# Editing a nanobody against a Paracoccus LuxR family regulator

The target is a LuxR family transcriptional regulator from Paracoccus, possibly one domain of it: MLEQLIPNFREVQDYLYSVGSTGWILGLNVDFINAEHLLNRFPESWNKIYVEHNYIFRDPIVAWASSREGALRWSEVPIDDIGGLFEAARAYGLTYGAVLAKKVNGRRSFLTVARNDRELTDAELATLNVKFSSWLDILYNFATLTPGELDVLKAQRDGMSYKEAARALGISPATVKVRLERSKTKLGAASATNAVAIAMARHYFD

The starting binder is a 113-residue nanobody: DVQLQASGGGSVQAGGSLRLSCVASQNLSSGNVMGWYRQVPGSQRERVALIQDDLISYAGSVEGRFTISRDNAKNSIYLQMNNLKPEDSAVYYCRANTNGIYWGQGTQVTVSS

In silico complex, binder last:
């Protein structure tokens, strides 16, 4: 659950609505068409149009965020809007906005906010960028699990004792214990059960 | 903080050319977005040109006449302005997006008809 991964998530949502009153989208650990987590708070009427017209393949914001990093107002994205997406979006209250994209430990994430009244100020964009960067550091600035650590977590997910896991993996019970402890540390988990839950939420088993 | 120093403004006749320069106080990667904006009194600053790596975008009013370029070794961007029109008269500002947003002090461009 994303709420387990981002501290004070209610305050995060309140903040995002304060700068993006029409709505916002937060995509965590994404490639072009897949995401570990995707929260979409844009108007459903716009989302319907977006899907119906396949705007994802013509969206300058998506094109930019999939390959670049930074924090820009939509009007500052250095990719031409050949498909007329920005003009279409204005009818749905998405007149102004910002997009942020950042890669942390190989995980690309993006945030976009929309509003109908005015451009974000420089101060608003800078603050949004600091907060977004901080959330990604909390989520992703950890050492990566080794294959052996992941295998031990899978054994725990499947309900094996550490002796059963040792037998299944061809390692000692002491090695199972060490790998489990390192996995807990790397994930910031208080228990093996918590570590499995975090790994499931981050899609490490997929 | 990044400091940006803009220069190269001046007065020219319509149809003339100017080249603006903007130097950053510290090394910026090509992945940082930089660009030029302009402002006439009483109006908001408007985008003129942006550059990030190999991505370049221009305002429609200057496309084909202005060329933005970057020299990473000199921490600089440039705006070559050809076939200038009186409508191009403004204060030109350079900008960098890094961990924050930084602006140069501006350089005046005046185009006489």
């Amino acid at each position: 659950m994303l709420e387990q991964l981002i501290p004070n998530f209610r305050e995060v949502q309140d903040y995002l609505y304060s700068v993006g009153s029409t709505g916002w989208i937060l995509g965590l650990n994404v490639d072009f068409i897949n995401a570990e987590h995707l929260l979409n708070r844009f108007p459903e009427s716009w989302n319907k149009i977006y899907v119906e017209h396949n705007y994802i393949f013509r969206d300058p914001i998506v094109a930019w965020a999939s390959s670049r990093e930074g924090a820009l107002r939509w009007s500052e994205v250095p990719i031409d809007d050949i498909g007329g997406l920005f003009e279409a979006a204005r009818a749905y209250g998405l007149t102004y906005g910002a997009v942020l994209a950042k890669k942390v430990n190989g995980r690309r994430s993006f945030l976009t906010v929309a509003r109908n009244d005015r451009e974000l100020t420089d101060a608003e964009l800078a603050t949004l960028n600091v907060k977004f960067s901080s959330w990604l550091d909390i989520l992703y600035n950890f050492a990566t699990l080794t294959p052996g650590e992941l295998d031990v977590l899978k054994a725990q997910r499947d309900g094996m004792s550490y002796k059963e896991a040792a037998r299944a993996l061809g390692i000692s019970p002491a090695t199972v214990k060490v790998r489990l402890e390192r996995s807990k540390t790397k994930l910031g988990a208080a228990s093996a059960t918590n570590a499995v839950a975090i790994a499931m939420a981050r899609h490490y088993f997929d | 903080d990044v400091q940006l120093q803009a220069s190269g403004g001046g007065s020219v006749q319509a149809g003339g050319s100017l080249r603006l320069s903007c130097v950053a106080s510290q090394n910026l990667s090509s992945g940082n977005v930089m660009g030029w904006y302009r402002q006439v009194p009483g109006s908001q600053r408007e985008r003129v040109a942006l550059i990030q790596d190999d991505l370049i975008s221009y305002a429609g009013s200057v496309e084909g006449r202005f060329t933005i370029s970057r020299d990473n070794a000199k921490n600089s961007i440039y705006l070559q302005m050809n076939n200038l029109k009186p409508e191009d008269s403004a204060v030109y500002y350079c900008r960098a997006n890094t961990n924050g947003i930084y602006w140069g002090q501006g350089t005046q461009v005046t185009v006489s008809s």

The site centres on the target's stretch from Trp64 to Asp80, including basic Arg68 and Arg73, acidic Glu76 and Asp80, and nonpolar Leu72, Pro78 and Ile79. Helical Asp122 and Leu125 complete it. The nanobody's CDR2 faces the target's Arg68 and Pro78, while CDR3 reaches Glu76 and Asp122.

All structures and binding effects here are computed, not measured, and may be mistaken. Numbering is sequential along each chain, with no antibody scheme. Each round edits the working design, the best so far.

## Round 1

The edits are p.Leu50Thr, p.Asp53Phe and p.Asn99Asp. Leu50 rests against target Glu76, Asp53 forms a salt bridge with target Arg68, and Asn99 grazes target Asn129. Predicted binding is severely impaired, and the edits are dropped. No reliable pose emerges. Lost packing or the lost charge pair could be responsible, but the effects cannot be separated.

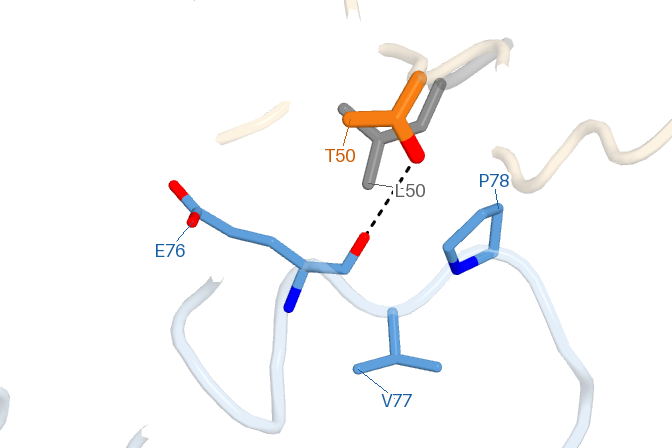
The p.Leu50Thr edit beside target Glu76, Val77 and Pro78, with the old side chain gray, the new one orange and target residues blue. Only one of the repeated predictions is pictured each time, with dashes for its possible hydrogen bonds; only those that persist from model to model count as bonds in the text.

## Round 2

This round combines p.Asp54Gly, p.Arg95Ile and p.Ile101Pro. Asp54 pairs with target Arg68, Arg95 pairs with target Glu76 near the like charge of Arg73, and Ile101 lies against target Asp122 and Leu125. Following these edits, the binder is predicted to bind far more weakly, so none is kept. Its placement becomes uncertain. Removing salt bridges is plausibly costly, and proline may also distort CDR3.

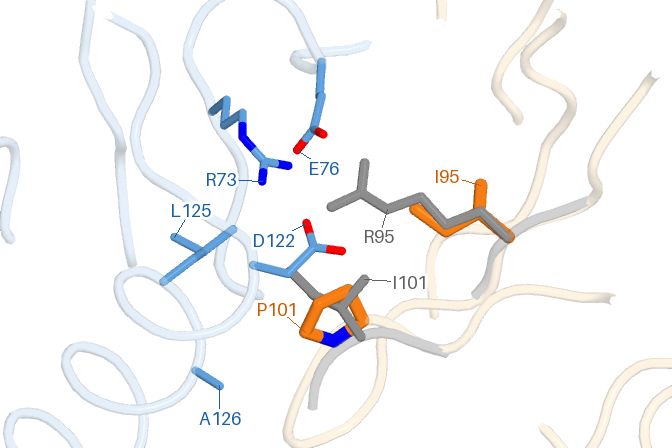
The p.Ile101Pro and p.Arg95Ile edits, laid onto the earlier pose, with target Arg73, Glu76, Asp122, Leu125 and Ala126.

## Round 3

The edit is p.Thr98Ile, at a CDR3 residue that only brushes target Asn129. Predicted affinity decreases, and threonine stays. Ile98 makes no lasting contact with the target. Leaving a greasy side chain without a partner may be unfavorable, but the contacts offer little explanation.

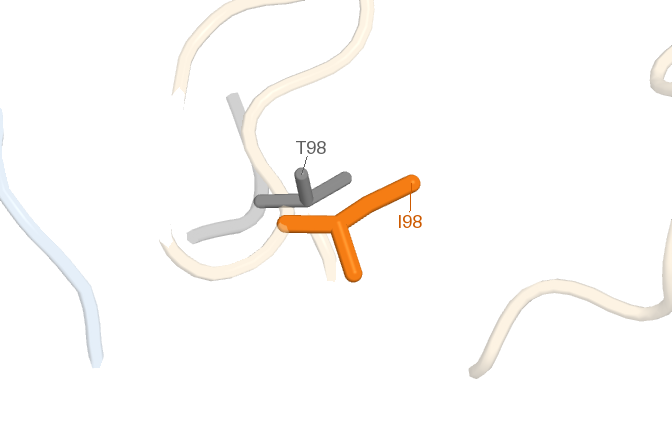
The p.Thr98Ile edit, with no target residue close enough to draw.

## Round 4

Here p.Val33Ser accompanies p.Asp54Tyr and p.Leu55Tyr. Val33 contacts target Leu72, Asp54 pairs with target Arg68, and Leu55 nestles against target Arg68, Pro78 and Ile79. Modelled binding is greatly impaired, and the set is discarded. There is no dependable pose to inspect. Lost nonpolar contact, lost charge and crowding by the rings are all possible causes.

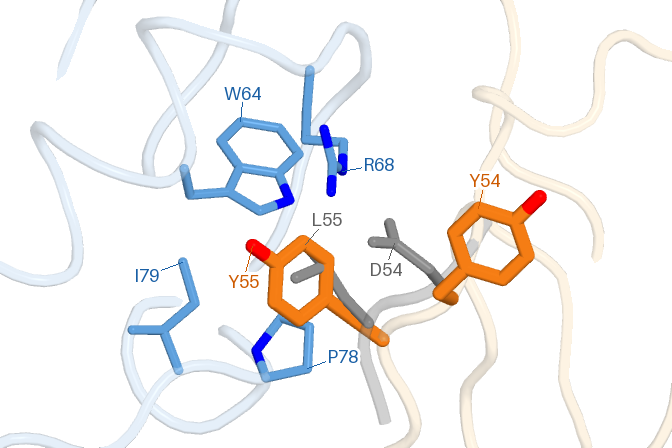
The p.Leu55Tyr and p.Asp54Tyr edits near target Trp64, Arg68, Pro78 and Ile79.

## Round 5

The edits are p.Asp53Tyr, p.Leu55Phe and p.Asn99Val. Asp53 and Leu55 both engage target Arg68, with Leu55 also covering Pro78 and Ile79; Asn99 skims target Asn129. This binder is expected to bind much more weakly, and the starting design stands. The complex is again poorly defined. Trading CDR2's aspartate and leucine for aromatics may spoil the fit, though no edit is tested alone.

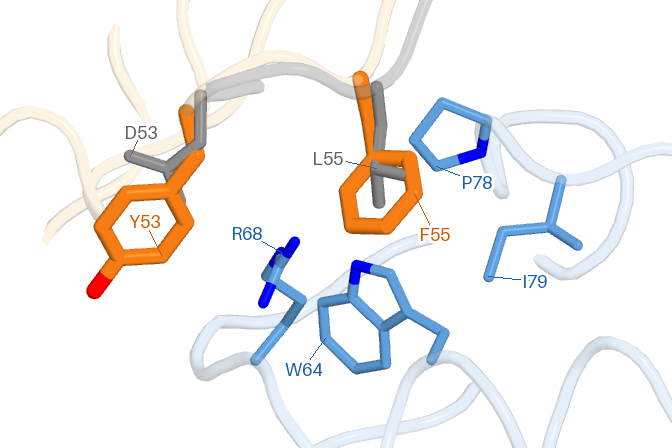
The p.Leu55Phe and p.Asp53Tyr edits near target Trp64, Arg68, Pro78 and Ile79.

## Round 6

With p.Leu55Gly, only the side chain lying against target Arg68, Pro78 and Ile79 changes. Computed affinity falls steeply, so leucine stays. This edit alone leaves the binder without a credible pose. Leu55 probably anchors CDR2 on that patch, and glycine would both vacate it and loosen the loop.

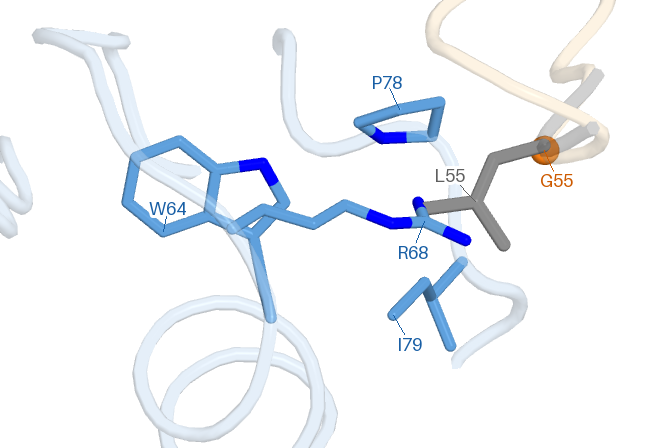
The p.Leu55Gly edit with target Trp64, Arg68, Pro78 and Ile79.

## Round 7

The edit p.Ile101Thr replaces the CDR3 side chain resting on target Asp122 and Leu125. Predicted binding is improved, and this becomes the working design.

Thr101 hydrogen-bonds to target Asp122 through both side chain and backbone. Threonine keeps isoleucine's branching but offers a hydroxyl, which likely suits a carboxylate better than hydrocarbon does.

The wider interface shifts too. Binder Leu50 gains contact with target Pro78, and binder Ser57 reaches target Ile79 and hydrogen-bonds to Asp80. Binder Tyr37 loses its hydrogen bond to target Glu76, and binder Gln52 lets go of target Arg68 and the Glu69 backbone.

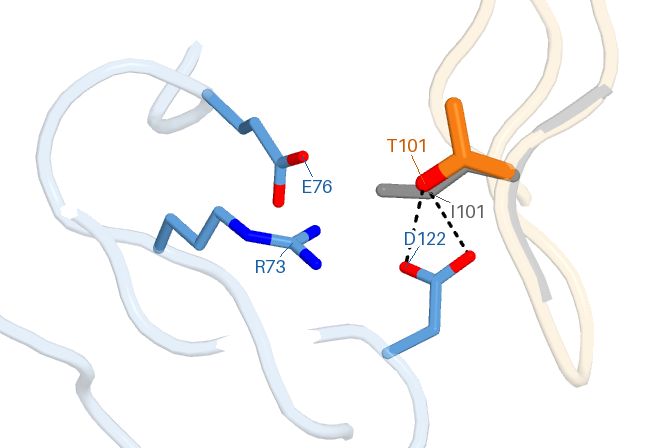
The p.Ile101Thr edit, with the old binder laid onto the new pose, beside target Arg73, Glu76 and Asp122.

## Round 8

This round makes p.Gly31Ser, p.Ile56Thr and p.Thr98Ser. Gly31 and Thr98 have no persistent target contact in the working design, and Ile56 just grazes target Pro78. The binder is predicted to bind more strongly, and all three edits carry forward. Both serines remain out of steady contact, while Thr56 still only grazes that proline. The contacts do not explain the gain, and no single edit can claim it.

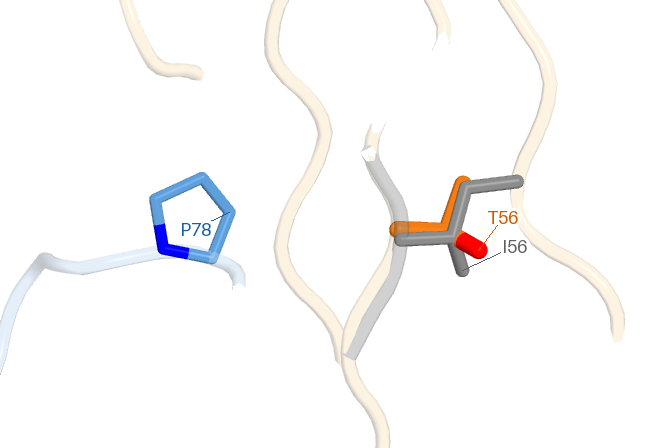
The p.Ile56Thr edit beside target Pro78.

## Round 9

The edit p.Thr101Ile restores the original residue where threonine hydrogen-bonds to target Asp122. Expected affinity drops sharply, and Thr101 is retained.

Isoleucine leans on target Asp122 and Leu125 without those bonds. Some original contacts return, including binder Tyr37 with target Glu76, but binder Leu50, Ser57 and Tyr58 lose contacts with target Pro78, Ile79 and Asp80, respectively. Position 101 thus appears to influence how the whole nanobody sits.

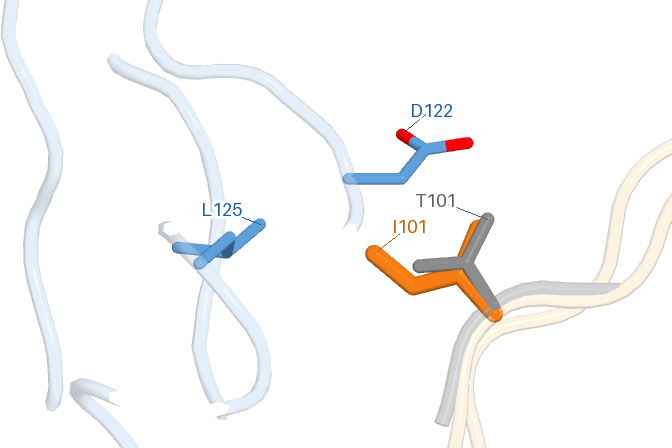
The p.Thr101Ile edit, with the old binder laid onto the new pose, beside target Asp122 and Leu125.

## Round 10

Next is p.Leu50Arg, where leucine sits against target Glu76 and Pro78. Modelled binding is heavily impaired, so Leu50 stays.

Arg50 hydrogen-bonds to the target backbone at Ser75 and Val77 and touches Glu76, but without a salt bridge, and it leaves Pro78. Binder Arg47 and Asp53 gain salt bridges to target Asp80 and Arg68, while binder Ser57 loses target Ile79 and binder Tyr58 loses Asp80. The new polar contacts apparently cannot compensate for disturbing the close fit around the proline.

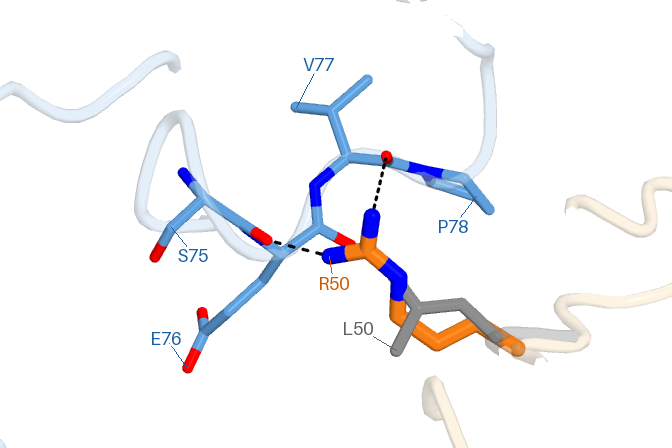
The p.Leu50Arg edit with target Ser75, Glu76, Val77 and Pro78.

## Round 11

The edit p.Val33Ile enlarges a CDR1 side chain touching target Leu72. The binder is expected to bind more weakly, and valine is kept. Ile33 still meets target Leu72 and also reaches Pro78. The extra methyl may crowd the interface, though the contacts themselves show no loss.

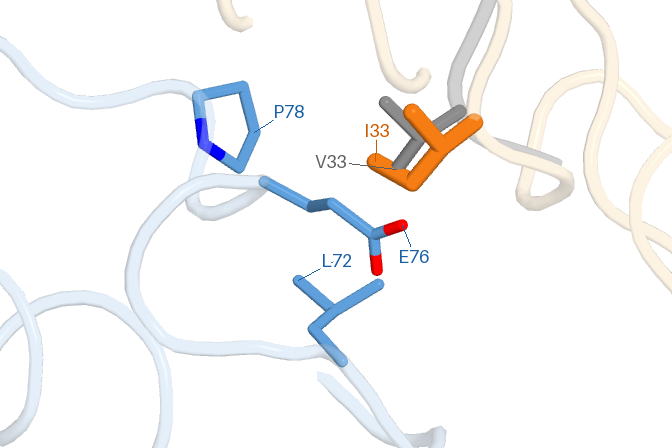
The p.Val33Ile edit with target Leu72, Glu76 and Pro78.

## Round 12

The edit is p.Asn97Arg, at a CDR3 asparagine that now hydrogen-bonds to target Glu76. Predicted affinity increases, and Arg97 joins the working design.

The arginine lies along target Glu76, forms a salt bridge with it and hydrogen-bonds to the Ala71 backbone. Elsewhere, binder Arg47 bonds to the target's Ser75 backbone, and binder Asp53 regains its salt bridge with target Arg68. Reach and positive charge seem to suit this spot, outweighing repulsion from nearby target Arg73.

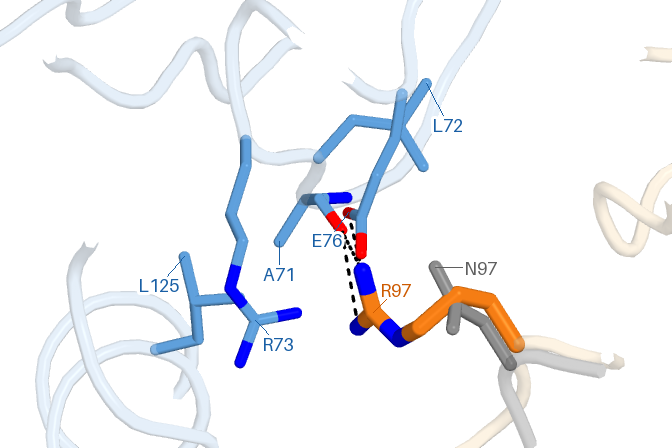
The p.Asn97Arg edit with target Ala71, Leu72, Arg73, Glu76 and Leu125.

## Round 13

With p.Tyr58Gly, the side chain is removed from a residue whose backbone hydrogen-bonds to target Asp80. Predicted binding is essentially preserved, and with no clear gain Tyr58 remains.

Glycine makes the same backbone bond, which probably explains why the ring is dispensable. Binder Ser57 trades its hydrogen bond to target Asp80 for simple contact, and binder Glu63 no longer sits near that like charge.

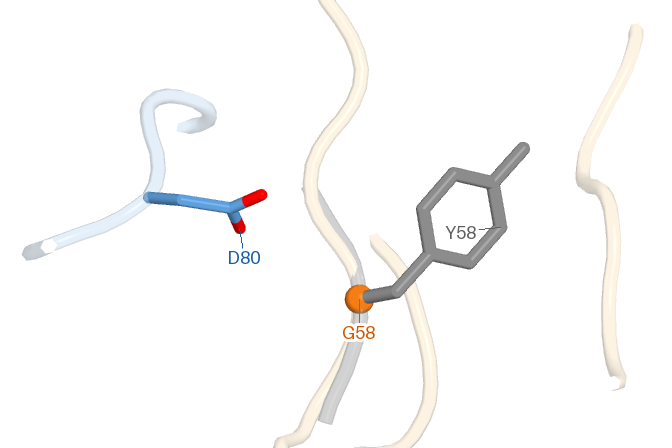
The p.Tyr58Gly edit beside target Asp80.

## Round 14

The edit p.Thr101Ile returns, now with Arg97 present, at the threonine hydrogen-bonded to target Asp122. The binder is predicted to bind far more weakly, and threonine stays.

Ile101 merely rests against that aspartate. Binder Arg97 gains a salt bridge to it but loses the target's Ala71 backbone, and binder Arg47 loses target Ser75. The added charge pair seems a poor substitute for threonine's hydrogen bonds.

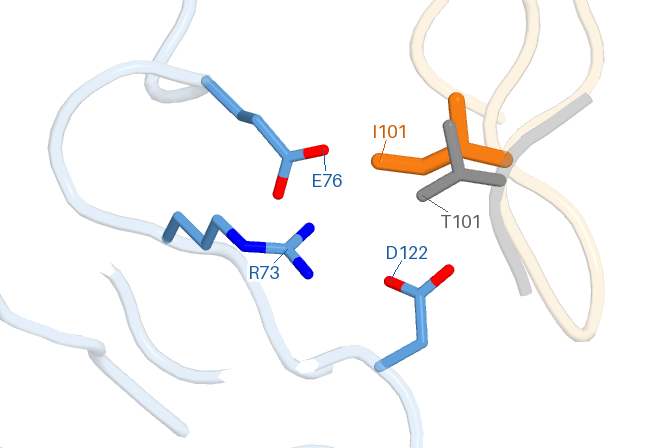
The p.Thr101Ile edit with target Arg73, Glu76 and Asp122.

## Round 15

The edit p.Leu55Ile moves the branch point of the side chain covering target Arg68, Pro78 and Ile79. Computed affinity decreases, and leucine is retained. Ile55 keeps target Arg68 and Pro78 but misses Ile79. Together with the glycine result, this suggests the patch needs leucine's shape as well as its nonpolar bulk.

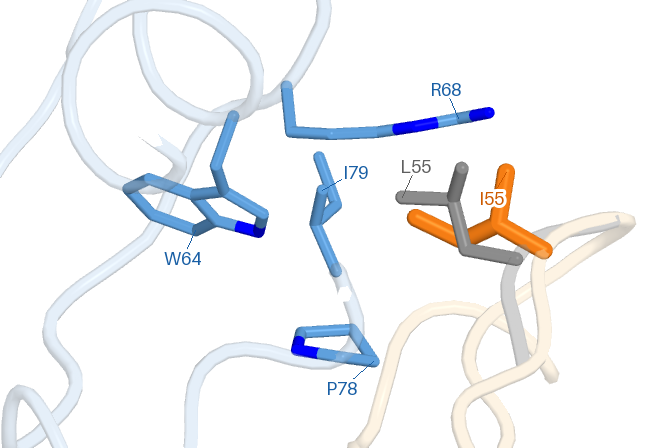
The p.Leu55Ile edit with target Trp64, Arg68, Pro78 and Ile79.

## What this target wants

The best design is the one from round 12: DVQLQASGGGSVQAGGSLRLSCVASQNLSSSNVMGWYRQVPGSQRERVALIQDDLTSYAGSVEGRFTISRDNAKNSIYLQMNNLKPEDSAVYYCRARSNGTYWGQGTQVTVSS

It carries p.Gly31Ser, p.Ile56Thr, p.Asn97Arg, p.Thr98Ser and p.Ile101Thr. It is predicted to bind far better than the starting nanobody, with a confidently modelled interface.

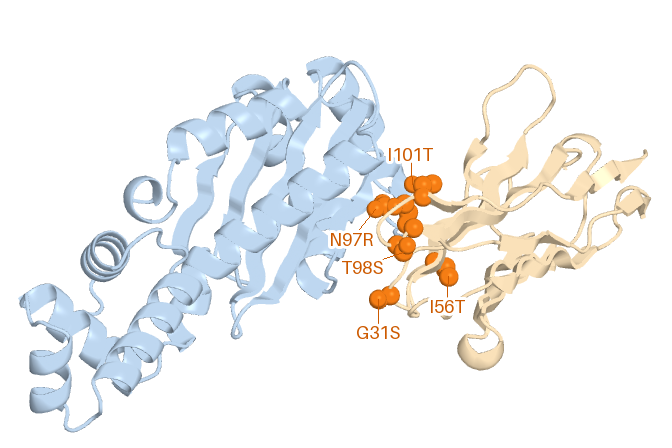
The final complex, with the target pale blue, the binder pale orange and side chains that differ from the start as orange spheres.

In CDR3, the predictions favor polar partners for the target's acids: a small hydroxyl residue, Thr101, at Asp122, and long, positive Arg97 alongside Arg95 at Glu76. In CDR2, they support keeping Asp53 and Asp54 opposite target Arg68, although these, like Arg95, are only ever changed alongside other residues. Binder Gln52 hydrogen-bonds to target Trp64, while Ser57 and the backbone of position 58 hold target Asp80, with little need for the Tyr58 ring.

On the nonpolar surface, the predictions favor precisely sized aliphatic side chains: Val33 against target Leu72, Leu50 beside target Pro78, and Leu55 across target Arg68, Pro78 and Ile79. They argue against isoleucine at binder positions 33, 98 and 101, arginine at 50, and shrinking or reshaping Leu55. Extra contacts do not guarantee better predicted binding, particularly when they disturb the fit along the target's Pro78 loop.